Interviewer: The target is the ribonuclease P protein component from Bacteroidales.

Target sequence: MMEGLKKRTLRKGQRISGIKRIEHLFGHGKSFISYPLRVVYVIRSSRDDYPISVMVSVPKKKLKSAVARNRMKRLVREAFRQNSHLLDIDAFPHEQSLDIAFVYLKDELCDYATIQKAVLKALSEIARQMKGNKKC

Starting binder: NNEEEERFEALVDALLDELEDLADRLGPKYADIVAEVYELIEILGKYGGRNREIRRILIDEIDELFEQLEEEIEEEEEEEQ

Predicted structure:
């Protein structure tokens, strides 16, 4: 029913691959655990102004309360913001971008210190893997 | 295999999370279209893991509807300036 609305707006470059970008990340990304987070990441060919993009998922089947899910999302985003400098964007090959998803694995809240430690470990591992790719 | 199923389940969960976040920003004015997107994601979860053609069709439709919702948020934020 929404086919009558046109996609001829200026927002098309920023939104065109939002859902497909998420699908690509979970379908083709590398995955590891930094408990209580599952971490999925993928390097894309991109000319974005921001070479690192992040999403956070807190499944309803883990935390039933929307307030609790939103709190965990905020804690993970804040921990990412505090530690994103660990990813050296100047070391990225030209025209490449990094997408990261953090997926919450517990069925109860965690404090910020636990989340920060998990995010720090995750970003350090991604940074290490990106340096290792040049050997191959 | 189990890893591929786990990734697909994580994808479906991530889409539901994104819809919930978007719905919170939009408010009840768009409840009908949000409900439509929710139903499509549920169908994707039920059938899309075993059928790549159905997965593709549903992902394309969900993407289009998300795009429309994101456009509505941008227009409202511009008007509040």
């Amino acid at each position: 029913m929404m086919e009558g609305l046109k996609k001829r707006t200026l927002r098309k470059g920023q939104r065109i691959s939002g859902i497909k970008r998420i699908e690509h990340l979970f379908g083709h990304g590398k995955s590891f655990i930094s408990y209580p987070l599952r971490v999925v990441y993928v390097i894309r060919s991109s000319r974005d102004d921001y070479p690192i993009s992040v999403m956070v998922s807190v499944p309803k089947k883990k935390l039933k309360s929307a307030v609790a899910r939103n709190r965990m999302k905020r804690l993970v985003r804040e921990a990412f913001r505090q530690n994103s400098h660990l990813l050296d964007i100047d070391a990225f090959p030209h025209e490449q971008s990094l997408d990261i998803a953090f997926v919450y694995l517990k069925d109860e809240l965690c404090d910020y210190a636990t989340i920060q430690k998990a995010v720090l470990k995750a970003l350090s591992e991604i940074a290490r893997q990106m340096k290792g790719n040049k050997k191959c | 295999n189990n890893e591929e199923e786990e990734r697909f389940e994580a994808l479906v969960d991530a889409l539901l999370d994104e819809l919930e976040d978007l719905a919170d920003r939009l408010g009840p004015k768009y409840a009908d279209i949000v409900a439509e997107v929710y139903e499509l994601i549920e169908i994707l979860g039920k059938y899309g893991g075993r059928n790549r053609e159905i997965r593709r069709i549903l992902i394309d439709e969900i993407d289009e509807l998300f795009e429309q919702l994101e456009e509505e948020i941008e227009e409202e934020e511009e008007e509040e300036q």

Designer: All structures and binding outcomes here come from computer prediction, not measurement.

Interviewer: What happens in the first round, with L11K and E18Y?

Designer: The binder is far less likely to bind, by the model. In its first helix, L11 rests against the target's I22, E23 and F26, and E18 against I22 and M55. The variant cannot be placed reliably. A lysine charge probably suits this largely oily patch poorly, though the tyrosine could also be responsible. The starting design remains our template, the best so far.

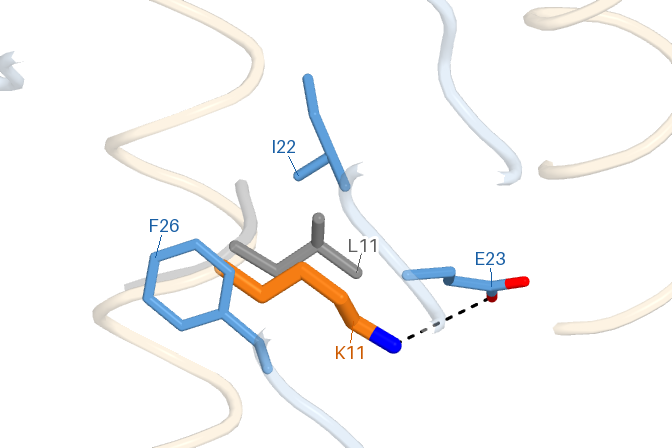
L11K beside target I22, E23 and F26, with the old side chain gray, the new one orange and target residues blue. Here and below, any dashes link polar atoms that lie close in one sampled model; the description keeps to bonds found in a majority of the models.

Interviewer: And R56Y with I59T, in the binder's third helix?

Designer: They are predicted to impair binding severely. R56 has no consistent partner, but I59 lies against target I19 and E23. Smaller, more polar threonine may cover them less well, although without a dependable pose I can't separate the mutations.

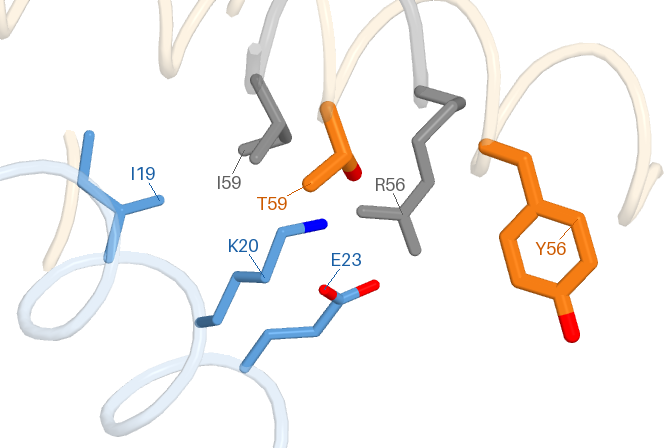
I59T and R56Y with target I19, K20 and E23.

Interviewer: How about D17E and I59L?

Designer: The modelled interaction gets much weaker. Binder D17 hydrogen-bonds to target S57, meets the V58 backbone and forms a salt bridge with K73. Glutamate keeps the charge but may be too long there, while leucine changes the shape at 59. No convincing complex emerges.

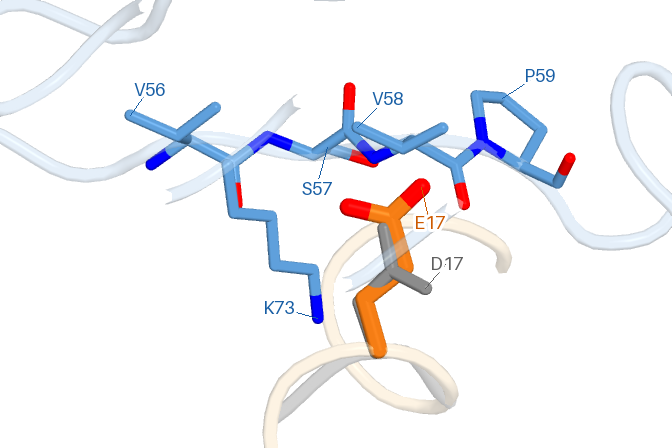
D17E laid onto the earlier design's pose, with target V56 through P59 and K73.

Interviewer: What does D17F do alone?

Designer: It is predicted to be very harmful, leaving the binder's placement uncertain. Phenylalanine cannot make aspartate's polar bonds, and I infer that its ring is too bulky so near the target's backbone.

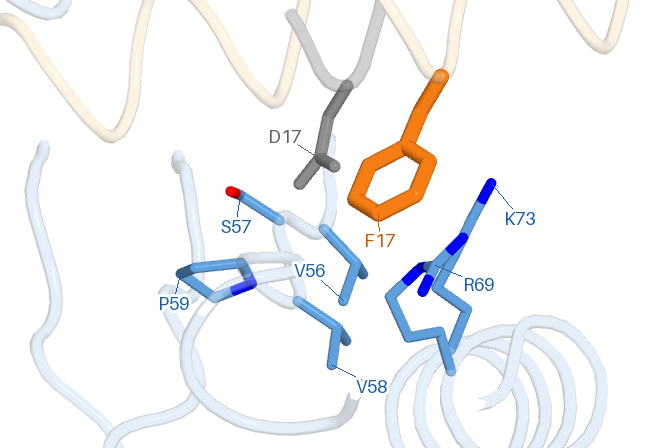
D17F with target V56 through P59, R69 and K73.

Interviewer: Next, I62L with E74D?

Designer: The pair is predicted to be harmless, with no real gain. Leucine touches target I19 just as isoleucine does. D74 forms a salt bridge with target K12, where E74 has no regular partner, but an exposed ion pair may be worth little. The template stays.

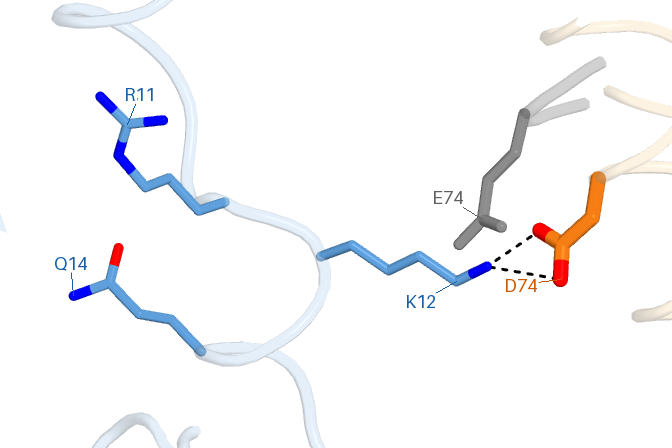
E74D with target R11, K12 and Q14.

Interviewer: What about E18P and E71F?

Designer: This variant is predicted to bind far more weakly and has no trustworthy pose. Proline replaces the glutamate lying against target I22 and M55, and may distort the first helix. E71 has no lasting contact to lose, though its mutation could still contribute.

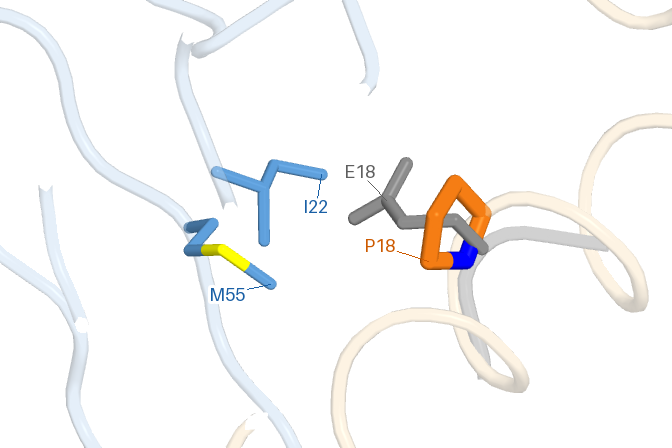
E18P with target I22 and M55.

Interviewer: And D60E?

Designer: Predicted binding is about unchanged. Either acid pairs with target K20, suggesting some freedom in length here. Binder D63 loses its hydrogen bond to the target's I19 backbone without evident net cost. We keep D60.

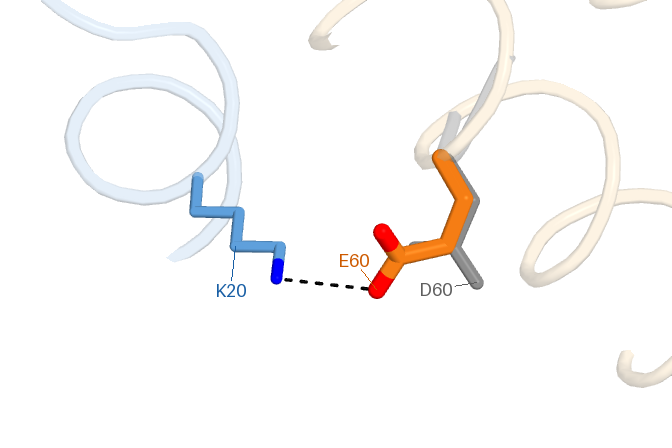
D60E with target K20, the old binder laid onto the new pose.

Interviewer: How do E6K and I59Y fare?

Designer: They make the binder much less likely to bind, by the model. Lysine removes E6's salt bridge with target R38, and tyrosine puts a large ring where I59 meets I19 and E23. The pose becomes unreliable, and either change might be the cause.

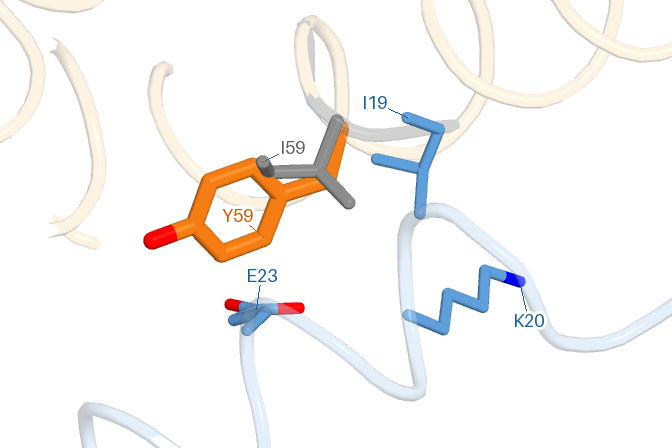
I59Y laid onto the earlier design's pose, with target I19, K20 and E23.

Interviewer: Then L15A with R55I?

Designer: A large loss of binding is predicted, with no settled pose. Binder L15 covers target I19 and I22, which alanine is probably too short to do. R55 only grazes target E23, but replacing it may matter too.

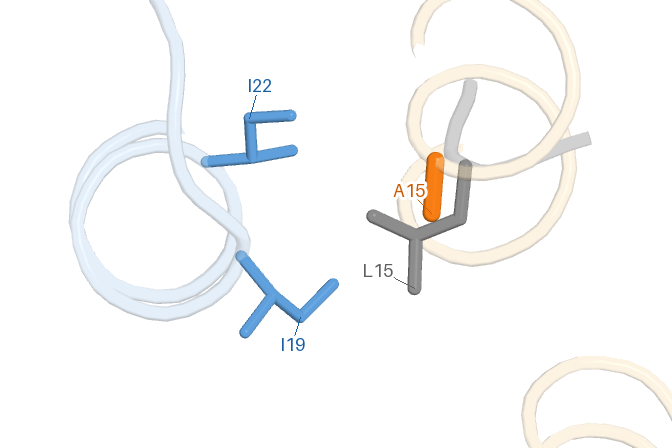
L15A with target I19 and I22.

Interviewer: What comes of E18D and E64P?

Designer: The modelled interaction weakens sharply. Aspartate has less reach toward target I22 and M55. E64 has no stable target contact, but proline could disrupt the third helix. With the pose in doubt, both explanations stand.

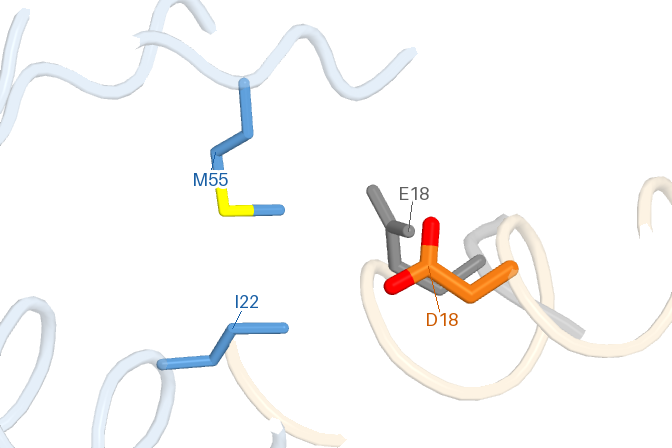
E18D laid onto the earlier design's pose, with target I22 and M55.

Interviewer: And L11F with E67K?

Designer: Together they are predicted to improve binding and become the template. F11 meets the same target residues as leucine, I22, E23 and F26, and its broad ring may fill the patch better. Position 67 makes no persistent contact either way, but its contribution isn't isolated. Binder E74 now touches target K12, while I59's contact and D63's hydrogen bond with I19 disappear.

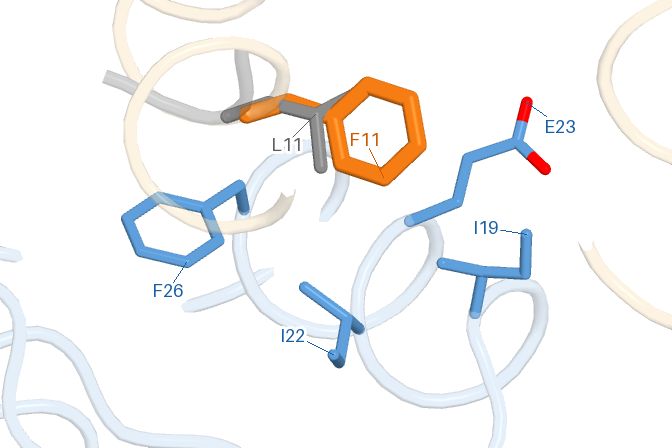
L11F with target I19, I22, E23 and F26.

Interviewer: From there, F11Y and E70S?

Designer: The result is predicted to bind more weakly. Tyrosine keeps the ring's contacts and adds a hydrogen bond to the target's I19 backbone, which may not repay the cost of burying a hydroxyl. S70 also gives up a faint contact with target S17. Binder E74 leaves K12, although D63 gains a salt bridge with K20. F11 stays.

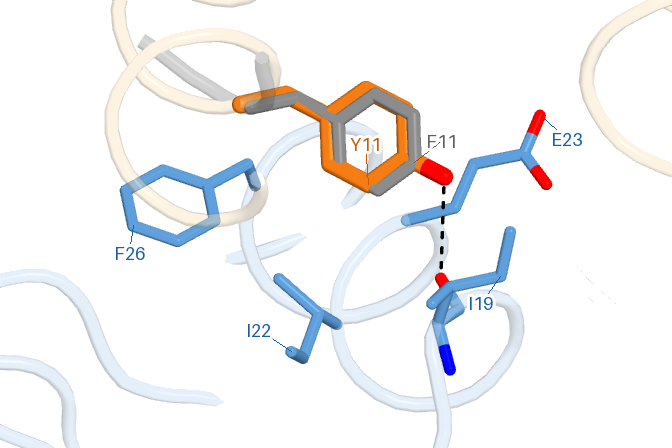
F11Y with target I19, I22, E23 and F26.

Interviewer: What about E6R with A10D?

Designer: The modelled interaction gets stronger, and both mutations enter the template. By now, E6 no longer holds target R38 consistently. D10 forms a salt bridge with that arginine while keeping alanine's contact with F26. R6 lies against R38 despite their like charges, which the nearby aspartate may offset. The bridge is a plausible explanation, but neither mutation is tested alone.

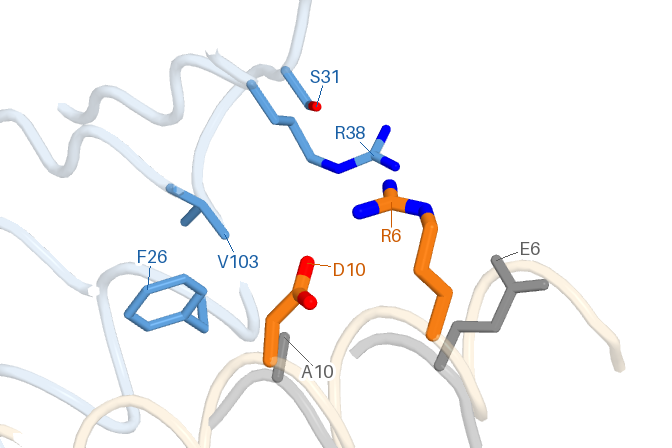
A10D and E6R with target F26, S31, R38 and V103.

Interviewer: Next, D10Y and I59D?

Designer: They are predicted to be very harmful. Y10 touches target F26, R38 and V103 and hydrogen-bonds to R38, but the salt bridge is gone. Position 59, previously against K20 and E23, now touches I19 and puts a negative charge near E23. Binder F11 shifts from F26 toward I19, and R6 leaves R38. Binder R55 gains a bridge to E23, apparently too little compensation.

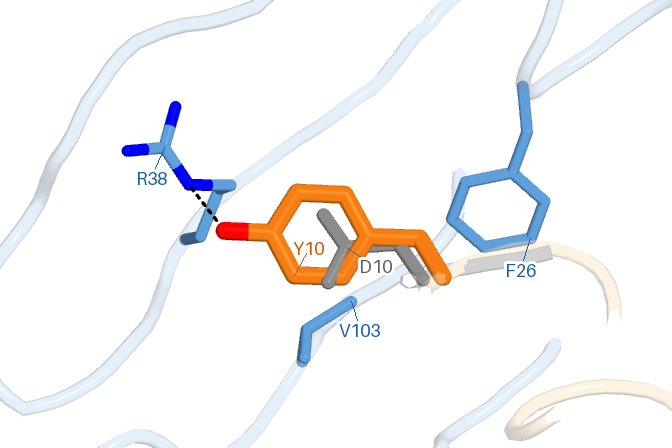
D10Y with target F26, R38 and V103.

Interviewer: How about D13Y with D63Q?

Designer: By the model, the binder is far less likely to bind. Y13 still touches target P59 and lies along K61, but loses aspartate's salt bridge to that lysine. Q63 keeps the contacts with I19 and K20. Both mutations remove an acid beside a target lysine, so lost charge attraction is a likely reason.

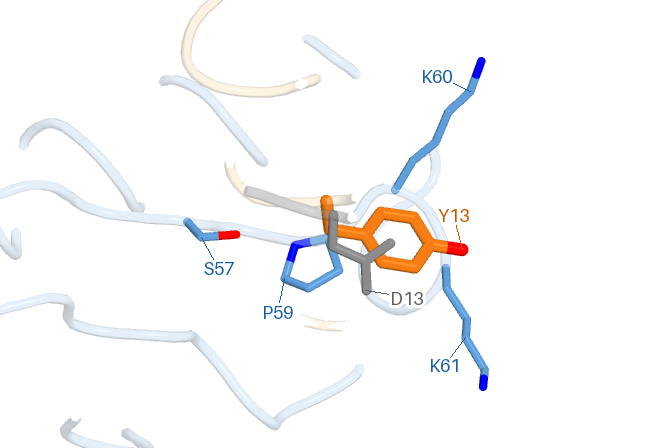
D13Y with target S57, P59, K60 and K61.

Interviewer: And F11Y paired with F66L?

Designer: That is predicted to impair binding. Y11 again keeps the ring's contacts and bonds to the target's I19 backbone, and binder D63 again pairs with K20. Leucine at 66 loses phenylalanine's contact with I19. Both tyrosine variants do worse, which casts suspicion on the hydroxyl, though each carries another mutation.

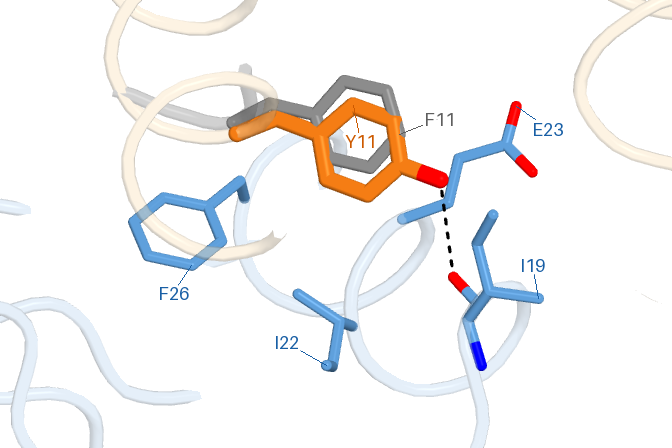
F11Y with target I19, I22, E23 and F26.

Interviewer: What does D17S do?

Designer: It is predicted to be helpful and joins the template. Serine gives up the salt bridge with target K73 and the hydrogen bond to S57. However, it still touches S57, bonds to the V58 backbone and hydrogen-bonds to K73 through both side chain and backbone. Binder D21 also comes against K73. Considering glutamate and phenylalanine too, I infer that small size and polarity matter more here than charge.

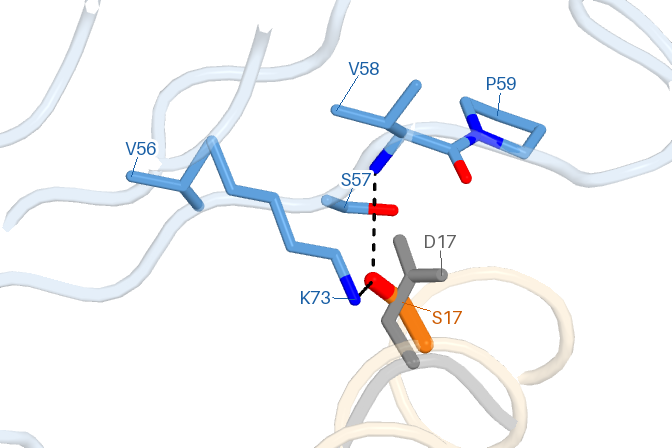
D17S with target V56 through P59 and K73.

Interviewer: Which design is best overall?

Designer: The one carrying E6R, A10D, L11F, D17S and E67K. It is predicted to bind much more tightly than the start, and its modelled interface is confident.

Final binder: NNEEERRFEDFVDALLSELEDLADRLGPKYADIVAEVYELIEILGKYGGRNREIRRILIDEIDELFKQLEEEIEEEEEEEQ

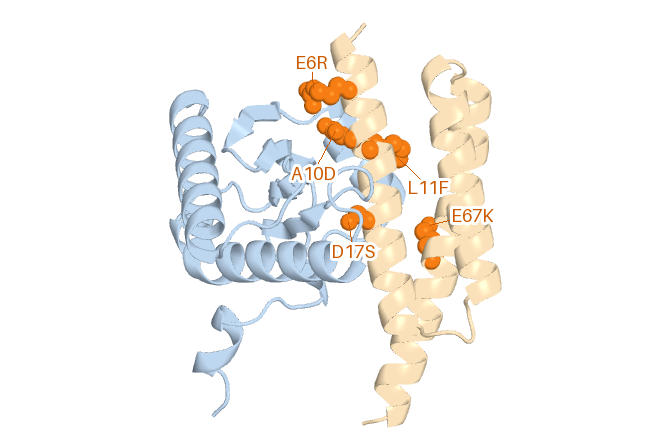
The final complex, target pale blue and binder pale orange, with side chains that differ from the start as orange spheres.

Interviewer: So what does this target want from a binder?

Designer: The predictions favor hydrophobic cover over the target's I19, I22 and F26, supplied by binder F11, A14 and L15 in the first helix and I59, I62 and F66 in the third. Leucine also serves at 62. Around that patch, they favor acids facing the target's basic residues: D10 at R38, D13 at K61, E20 at R69 and K73, D21 at R15, K73 and R77, and either acid at 60 facing K20. Binder position 17 does best with small, polar serine.

The clearest thing to avoid is a bulky ring at 17. Evidence from paired mutations is less certain, but argues against lysine or tyrosine at 11, shrinking L15 or F66, replacing I59 or E18, trading the acids at 10 and 13 for tyrosine, and putting proline inside the helices.